# Designing a minibinder against inosine-5'-monophosphate dehydrogenase

The target is inosine-5'-monophosphate dehydrogenase from Euryarchaeota.

Target sequence: MAREFGLEVRDVMTYPAITEDEDASVAKISKDMKMSEIGSLVITKEDKPVGIVTDRDIVIKVMMKGRNPGKLKVKEIMSSPLVTIEADTSLRGACKLLLEKGIRRLLVIEDGELVGIVSLRNIVTREPMHVRKYLF

Starting binder sequence: QEEVSFEDLLFILIRFLYKHSDDNKSFEKKFKKISKKYSKSFKKFGISIKQLLSAYKKSKKKIN

The predicted pose of the binder on its target:
């Protein structure tokens, strides 16, 4: 059976999804982002996804406010509630959902499992978020 | 509680500014503006404005 030629969420999402517990420090999250060269992580409570934290959250909610990342738990700055989408959803469908919900990121599910994170930026650029021009 | 790494925070700041800049000139302007405006906040992490600007210049040279 021939697959449609359109791109799907799986084709542009950030993969794999990196997770951390909601009680992890923002310092730990910052280290994870650098080591894996990613701008967002899924936050869990008792192994269940409960939020997403981004590099934007860290800059705006922590660095610009002079808060100590080592003394903050990620749950204090993360975004919720989560909205999920299936990995085989069209990019058009994902864009509509992001705009309808007024959110920047969706949790990508495949066969009941968390497999990635997709953002409006991923969809517009048609590629995963990677830091290719920076020293790391 | 964990200690904060300069390299981790620099990565995060550069990534954020890159995503919100149209070109290198816009990036540099925003980086300098934020570094000056929030210098007290960065000092709490042991990060001086001098260190930030120096690290930025080094990363800019490597990219080019």
């Amino acid at each position: 059976m021939a697959r449609e030629f359109g791109l799907e969420v799986r084709d542009v999402m950030t993969y794999p999804a990196i997770t951390e517990d909601e009680d992890a420090s923002v310092a730990k999250i910052s280290k994870d982002m650098k080591m894996s060269e990613i701008g967002s992580l899924v936050i869990t409570k008792e192994d269940k996804p409960v939020g997403i934290v981004t590099d934007r959250d860290i800059v705006i909610k922590v660095m610009m406010k002079g808060r100590n990342p080592g003394k903050l738990k990620v749950k204090e700055i993360m975004s919720s509630p989560l909205v999920t989408i299936e990995a085989d959803t069209s990019l058009r469908g994902a864009c509509k959902l992001l705009l309808e919900k007024g959110i920047r990121r969706l949790l990508v599910i495949e066969d009941g499992e968390l497999v990635g994170i997709v953002s409006l930026r991923n969809i517009v650029t048609r590629e995963p978020m990677h830091v290719r021009k920076y020293l790391f | 509680q964990e200690e904060v790494s300069f390299e981790d925070l620099l990565f995060i700041l550069i990534r954020f500014l890159y995503k919100h800049s149209d070109d290198n000139k816009s990036f540099e302007k925003k980086f300098k503006k934020i570094s000056k405006k929030y210098s007290k906040s960065f000092k709490k992490f042991g990060i001086s404005i001098k260190q930030l600007l120096s690290a930025y210049k080094k990363s800019k040279k490597k990219i080019n």

All structures and binding outcomes described here are computed rather than measured.

1. The mutation F45I changes binder Phe45, which lies in helix 2 against target Met63, Gly66, Arg67 and Pro69. Predicted affinity increases greatly, and this variant becomes the working design. Ile45 touches the same residues, while binder Ser41 gains contact with target Lys65. The branched side chain may fit this loop better than a ring, although the contacts alone do not explain so large a gain.

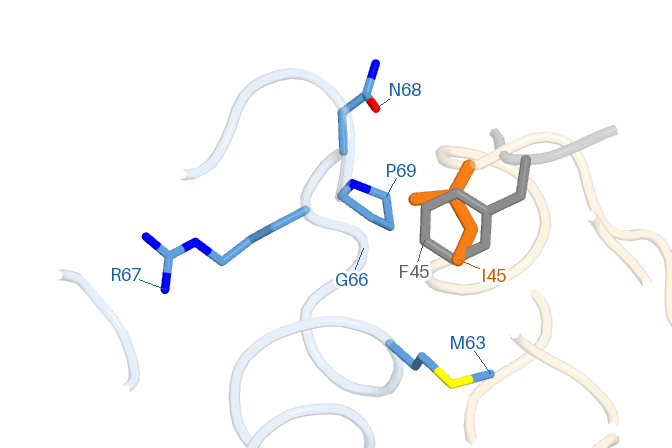
F45I beside target Met63, Gly66, Arg67 and Pro69, with the old side chain gray, the new one orange and target residues blue. Only one of the repeated predictions is pictured each time, with dashes for its possible hydrogen bonds; the discussion ignores those that don't recur across predictions.

2. In helix 1, F16P replaces a ring resting on target Arg56 and Val59. The mutation is predicted to impair binding severely, and no reliable complex emerges. Proline lacks a backbone amide hydrogen, so it probably disrupts the helix as well as removing aromatic packing.

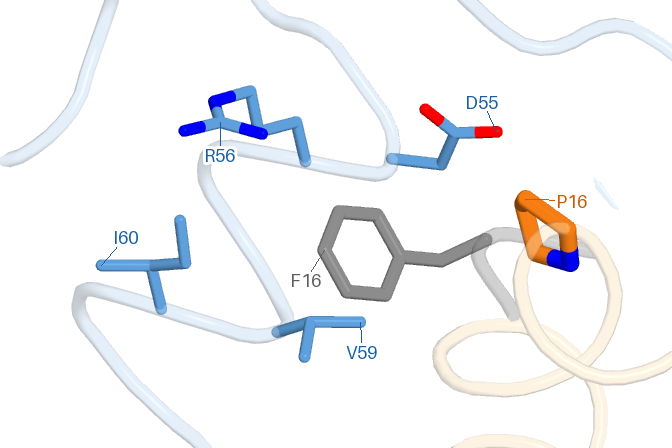
F16P, overlaid on the earlier pose, near target Arg56 and Val59.

3. I12S and I34F alter binder Ile12, which touches target Ser30, Met33, Asp55 and Ile58, and binder Ile34, which touches target Met64. Predicted affinity decreases. Ser12 retains only Asp55 and Ile58, while Phe34 keeps Met64 and adds target Val59. Lost nonpolar packing at position 12 is a plausible cause, but the two effects cannot be separated.

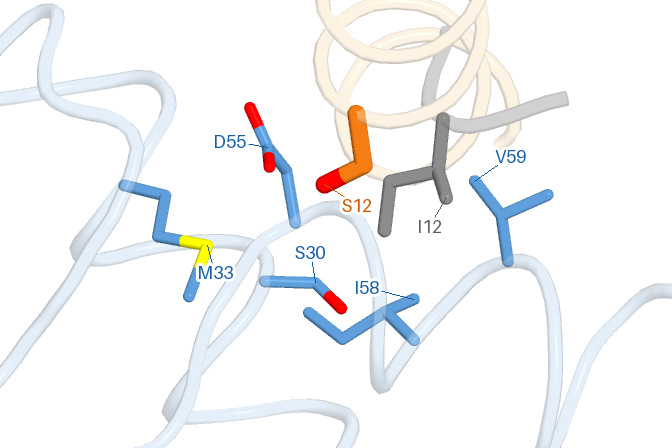
I12S among target Ser30, Met33, Asp55 and Ile58.

4. D8Y and I12N change Ile12 again, together with binder Asp8, which lies against target Ser30 and Lys31 and forms a salt bridge with Lys34. The pair is predicted to impair binding greatly, leaving the binder's placement uncertain. Either a bulky ring or a polar amide at a packing position could be responsible.

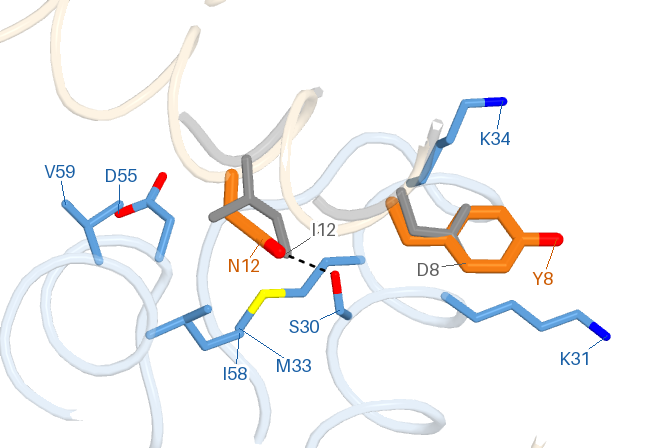
D8Y and I12N near target Ser30, Lys31, Met33, Lys34 and Asp55.

5. V4E puts a charge in the binder's N-terminal loop, where Val4 touches target Pro69. There is a large decrease in predicted affinity. Glu4 finds no lasting partner and the binder docks differently, suggesting that the small nonpolar valine helps hold it in position.

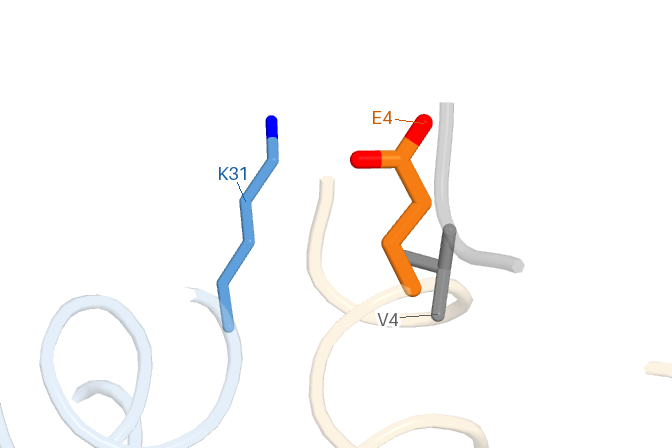
V4E near target Lys31, with the two binders superimposed.

6. R15L and Y38R affect both helices. Binder Arg15 touches target Ile38 and Gly39 and pairs with Asp55, while binder Tyr38 covers target Met64. Predicted affinity decreases sharply, and the complex cannot be modelled with confidence. Losing a salt bridge and placing a charge against methionine may both contribute.

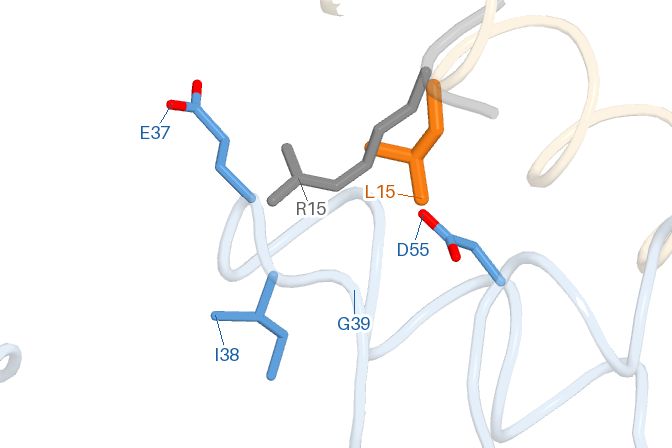
R15L, overlaid on the earlier pose, near target Ile38, Gly39 and Asp55.

7. Y38F removes only the hydroxyl from the binder ring covering target Met64. Predicted affinity is essentially unchanged, and the working design keeps tyrosine. Phe38 still meets Met64, so the hydroxyl appears dispensable. The salt bridge from binder Asp8 to target Lys34 also disappears without evident cost.

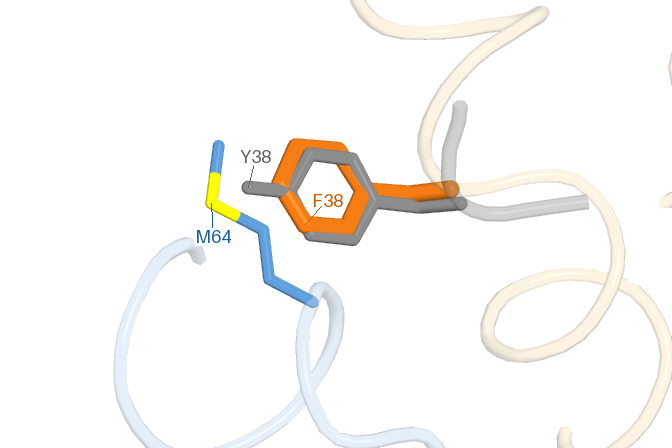
Y38F beside target Met64.

8. In helix 2, F42Q replaces a ring on target Met63, and I45V shortens the side chain against Met63 and the target loop from Gly66 to Pro69. Together they are predicted to impair binding greatly. The binder shifts: Gln42 meets target Asn68, Val45 has no stable contact, and binder Tyr38 and Ser41 leave target Met64. Reduced hydrophobic bulk probably loosens this helix.

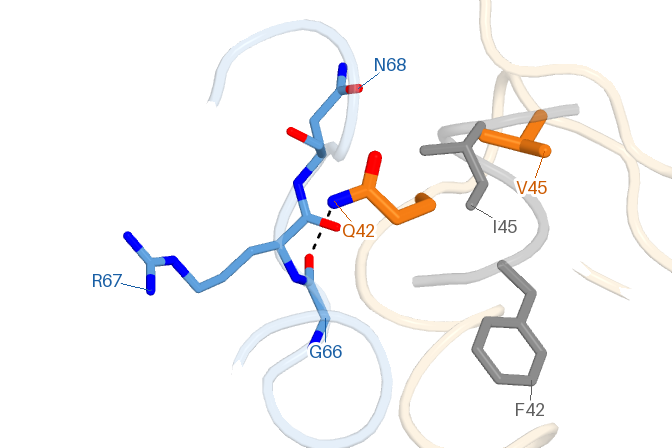
F42Q and I45V near target Gly66, Arg67 and Asn68, with the two binders superimposed.

9. D8Y alone replaces the binder aspartate beside target Ser30, Lys31 and Lys34. Predicted affinity decreases steeply, with no dependable docking, so this mutation could account for variant 4. Since variant 7 tolerates losing the salt bridge, tyrosine's bulk or the removal of negative charge near the lysines seems a likelier cause than that one bond.

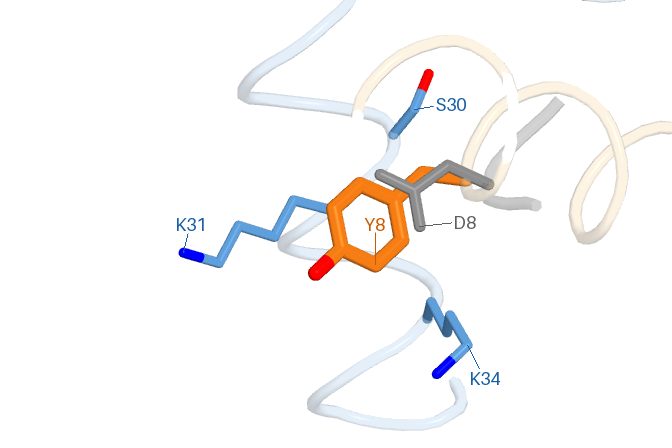
D8Y beside target Ser30, Lys31 and Lys34.

10. E7T and F11M change binder Glu7, which only grazes target Lys34, and binder Phe11, which rests on target Met33 and Lys34. The variant is predicted to impair binding severely and has no well-defined pose. Phe11's closer involvement makes loss of its ring the likelier cause, though neither mutation is tested alone.

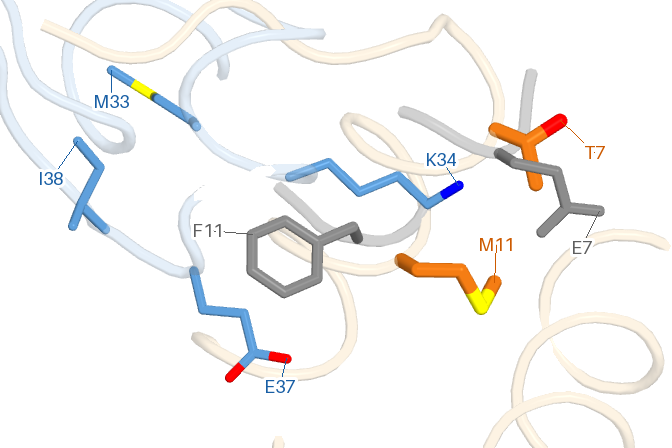
E7T and F11M, overlaid on the earlier pose, near target Met33 and Lys34.

11. R15Y replaces the binder arginine paired with target Asp55. It comes with S41Y, at a serine that touches target Met64 and Lys65 and hydrogen-bonds to the Met64 backbone. Predicted affinity decreases greatly. No trustworthy contacts are available, but the rings may sacrifice polar interactions or crowd the interface.

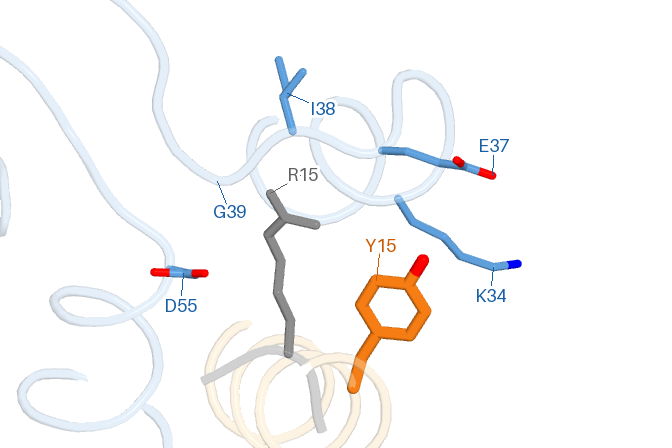
R15Y, overlaid on the earlier pose, near target Glu37, Ile38, Gly39 and Asp55.

12. L9A and L13I alter two helix 1 leucines: Leu9 touches target Met63 and Pro69, and Leu13 touches target Val59. This combination is predicted to impair binding strongly, and the binder cannot be placed reliably. Alanine may leave a cavity, while isoleucine's different branching may disturb neighbouring packing.

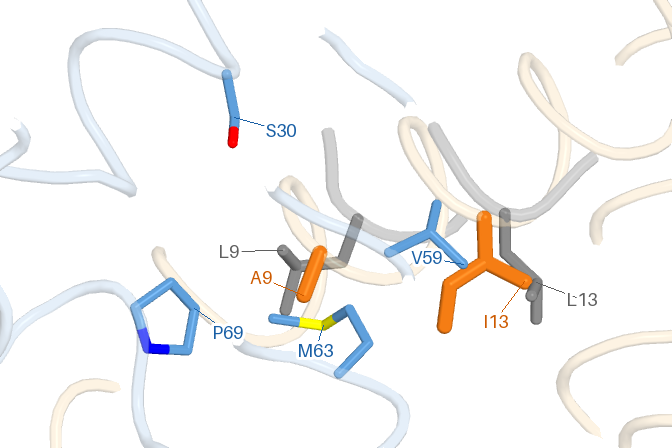
L9A and L13I near target Val59, Met63 and Pro69.

13. I45Q introduces an amide where binder Ile45 meets target Met63, Gly66, Arg67 and Pro69. A large decrease in predicted affinity follows. Gln45 makes no persistent contact, the binder moves, and its Tyr38 and Ser41 lose target Met64. Position 45 thus appears to be a hydrophobic anchor for helix 2.

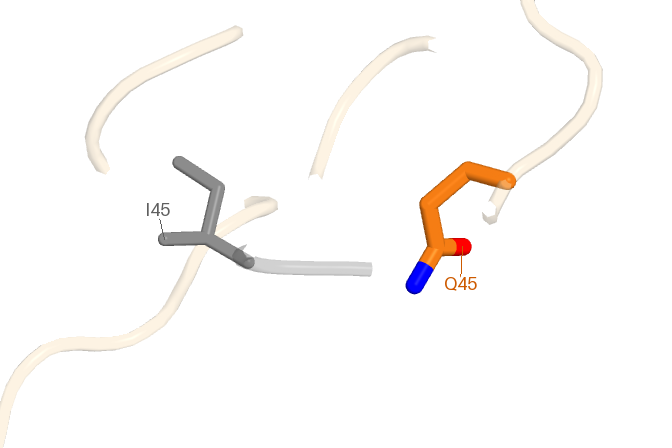
I45Q, with the two binders superimposed.

14. L9V shortens the binder leucine on target Met63 and Pro69, and F16Y adds a hydroxyl to the ring on target Arg56 and Val59. The pair is predicted to improve binding, and both join F45I in the working design. Val9 keeps leucine's partners, while Tyr16 adds contact with target Asp55 and a hydrogen bond to Arg56. Binder Arg15 also gains a hydrogen bond to the target Ile38 backbone. These polar contacts may explain the gain, but neither mutation can be credited alone.

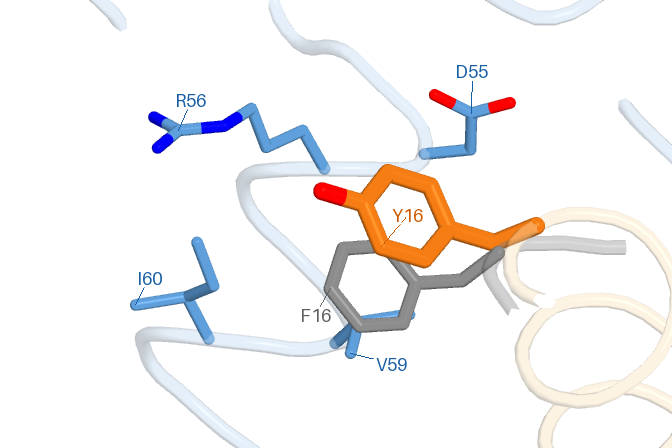
F16Y beside target Asp55, Arg56, Val59 and Ile60.

15. I12V trims one carbon from binder Ile12, which now touches target Ser30, Met33, Lys34 and Asp55. Predicted affinity decreases, so isoleucine stays. Val12 no longer reaches Lys34, and binder Lys44 loses target Gly66. As with serine in variant 3, a smaller side chain seems to underfill this site.

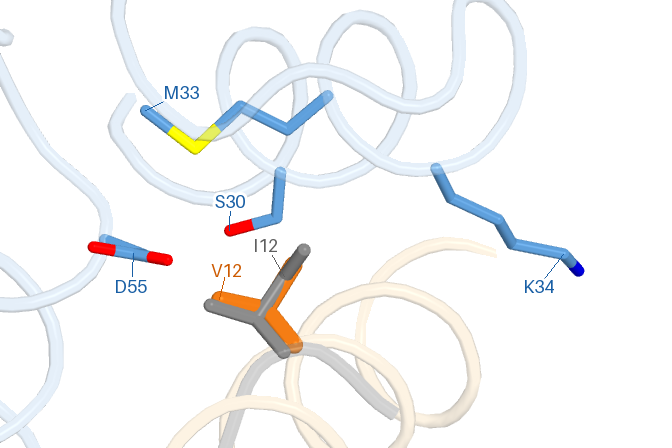
I12V among target Ser30, Met33, Lys34 and Asp55.

16. V4E replaces binder Val4, now against target Ala27 and Lys31, while V9L restores leucine beside target Met63 and Pro69. The variant is predicted to impair binding greatly. Leu9 keeps those partners, but Glu4 has no consistent contact, and the shifted binder's Tyr38 and Ser41 lose target Met64. Given variant 5, glutamate is the probable main cause.

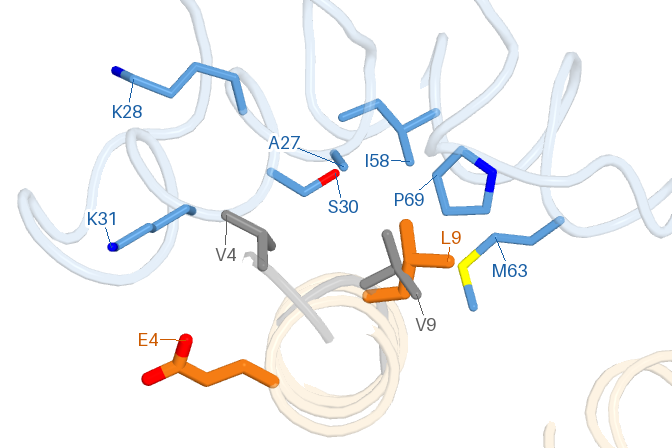
V4E and V9L near target Ala27, Lys31, Met63 and Pro69.

The best design overall is variant 14, which carries L9V, F16Y and F45I. Its interface is modelled with confidence, and its predicted affinity is far above that of the starting binder.

Final binder sequence: QEEVSFEDVLFILIRYLYKHSDDNKSFEKKFKKISKKYSKSFKKIGISIKQLLSAYKKSKKKIN

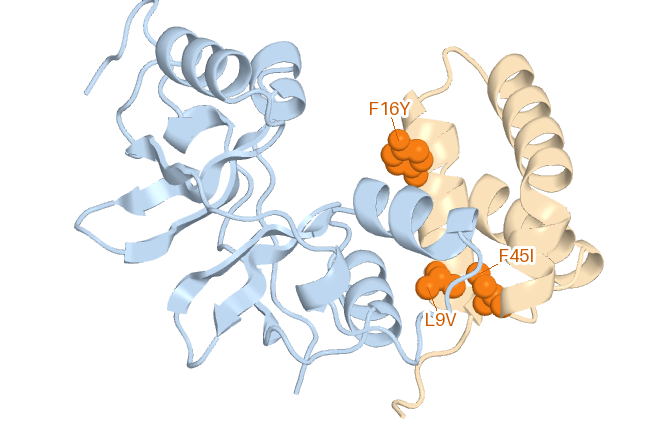
The final complex, with the target pale blue, the binder pale orange and the side chains that differ from the start as orange spheres.

The predictions favor a binder that covers target Val59, Met63, Met64 and Pro69 with nonpolar side chains. The clearest preferences are isoleucine at binder position 45, against the target loop, and at position 12, near target Met33. Valine suits position 4, aspartate suits position 8 beside the target lysines, and either tyrosine or phenylalanine serves at 38.

Paired mutations give less direct support to binder Val9 with Tyr16, to nonpolar Phe11, Leu13 and Phe42, and to Arg15 and Ser41, which hydrogen-bond to the target backbone. The predictions disfavor glutamate at 4, tyrosine at 8, smaller side chains at 12, proline at 16 and polar glutamine at 45.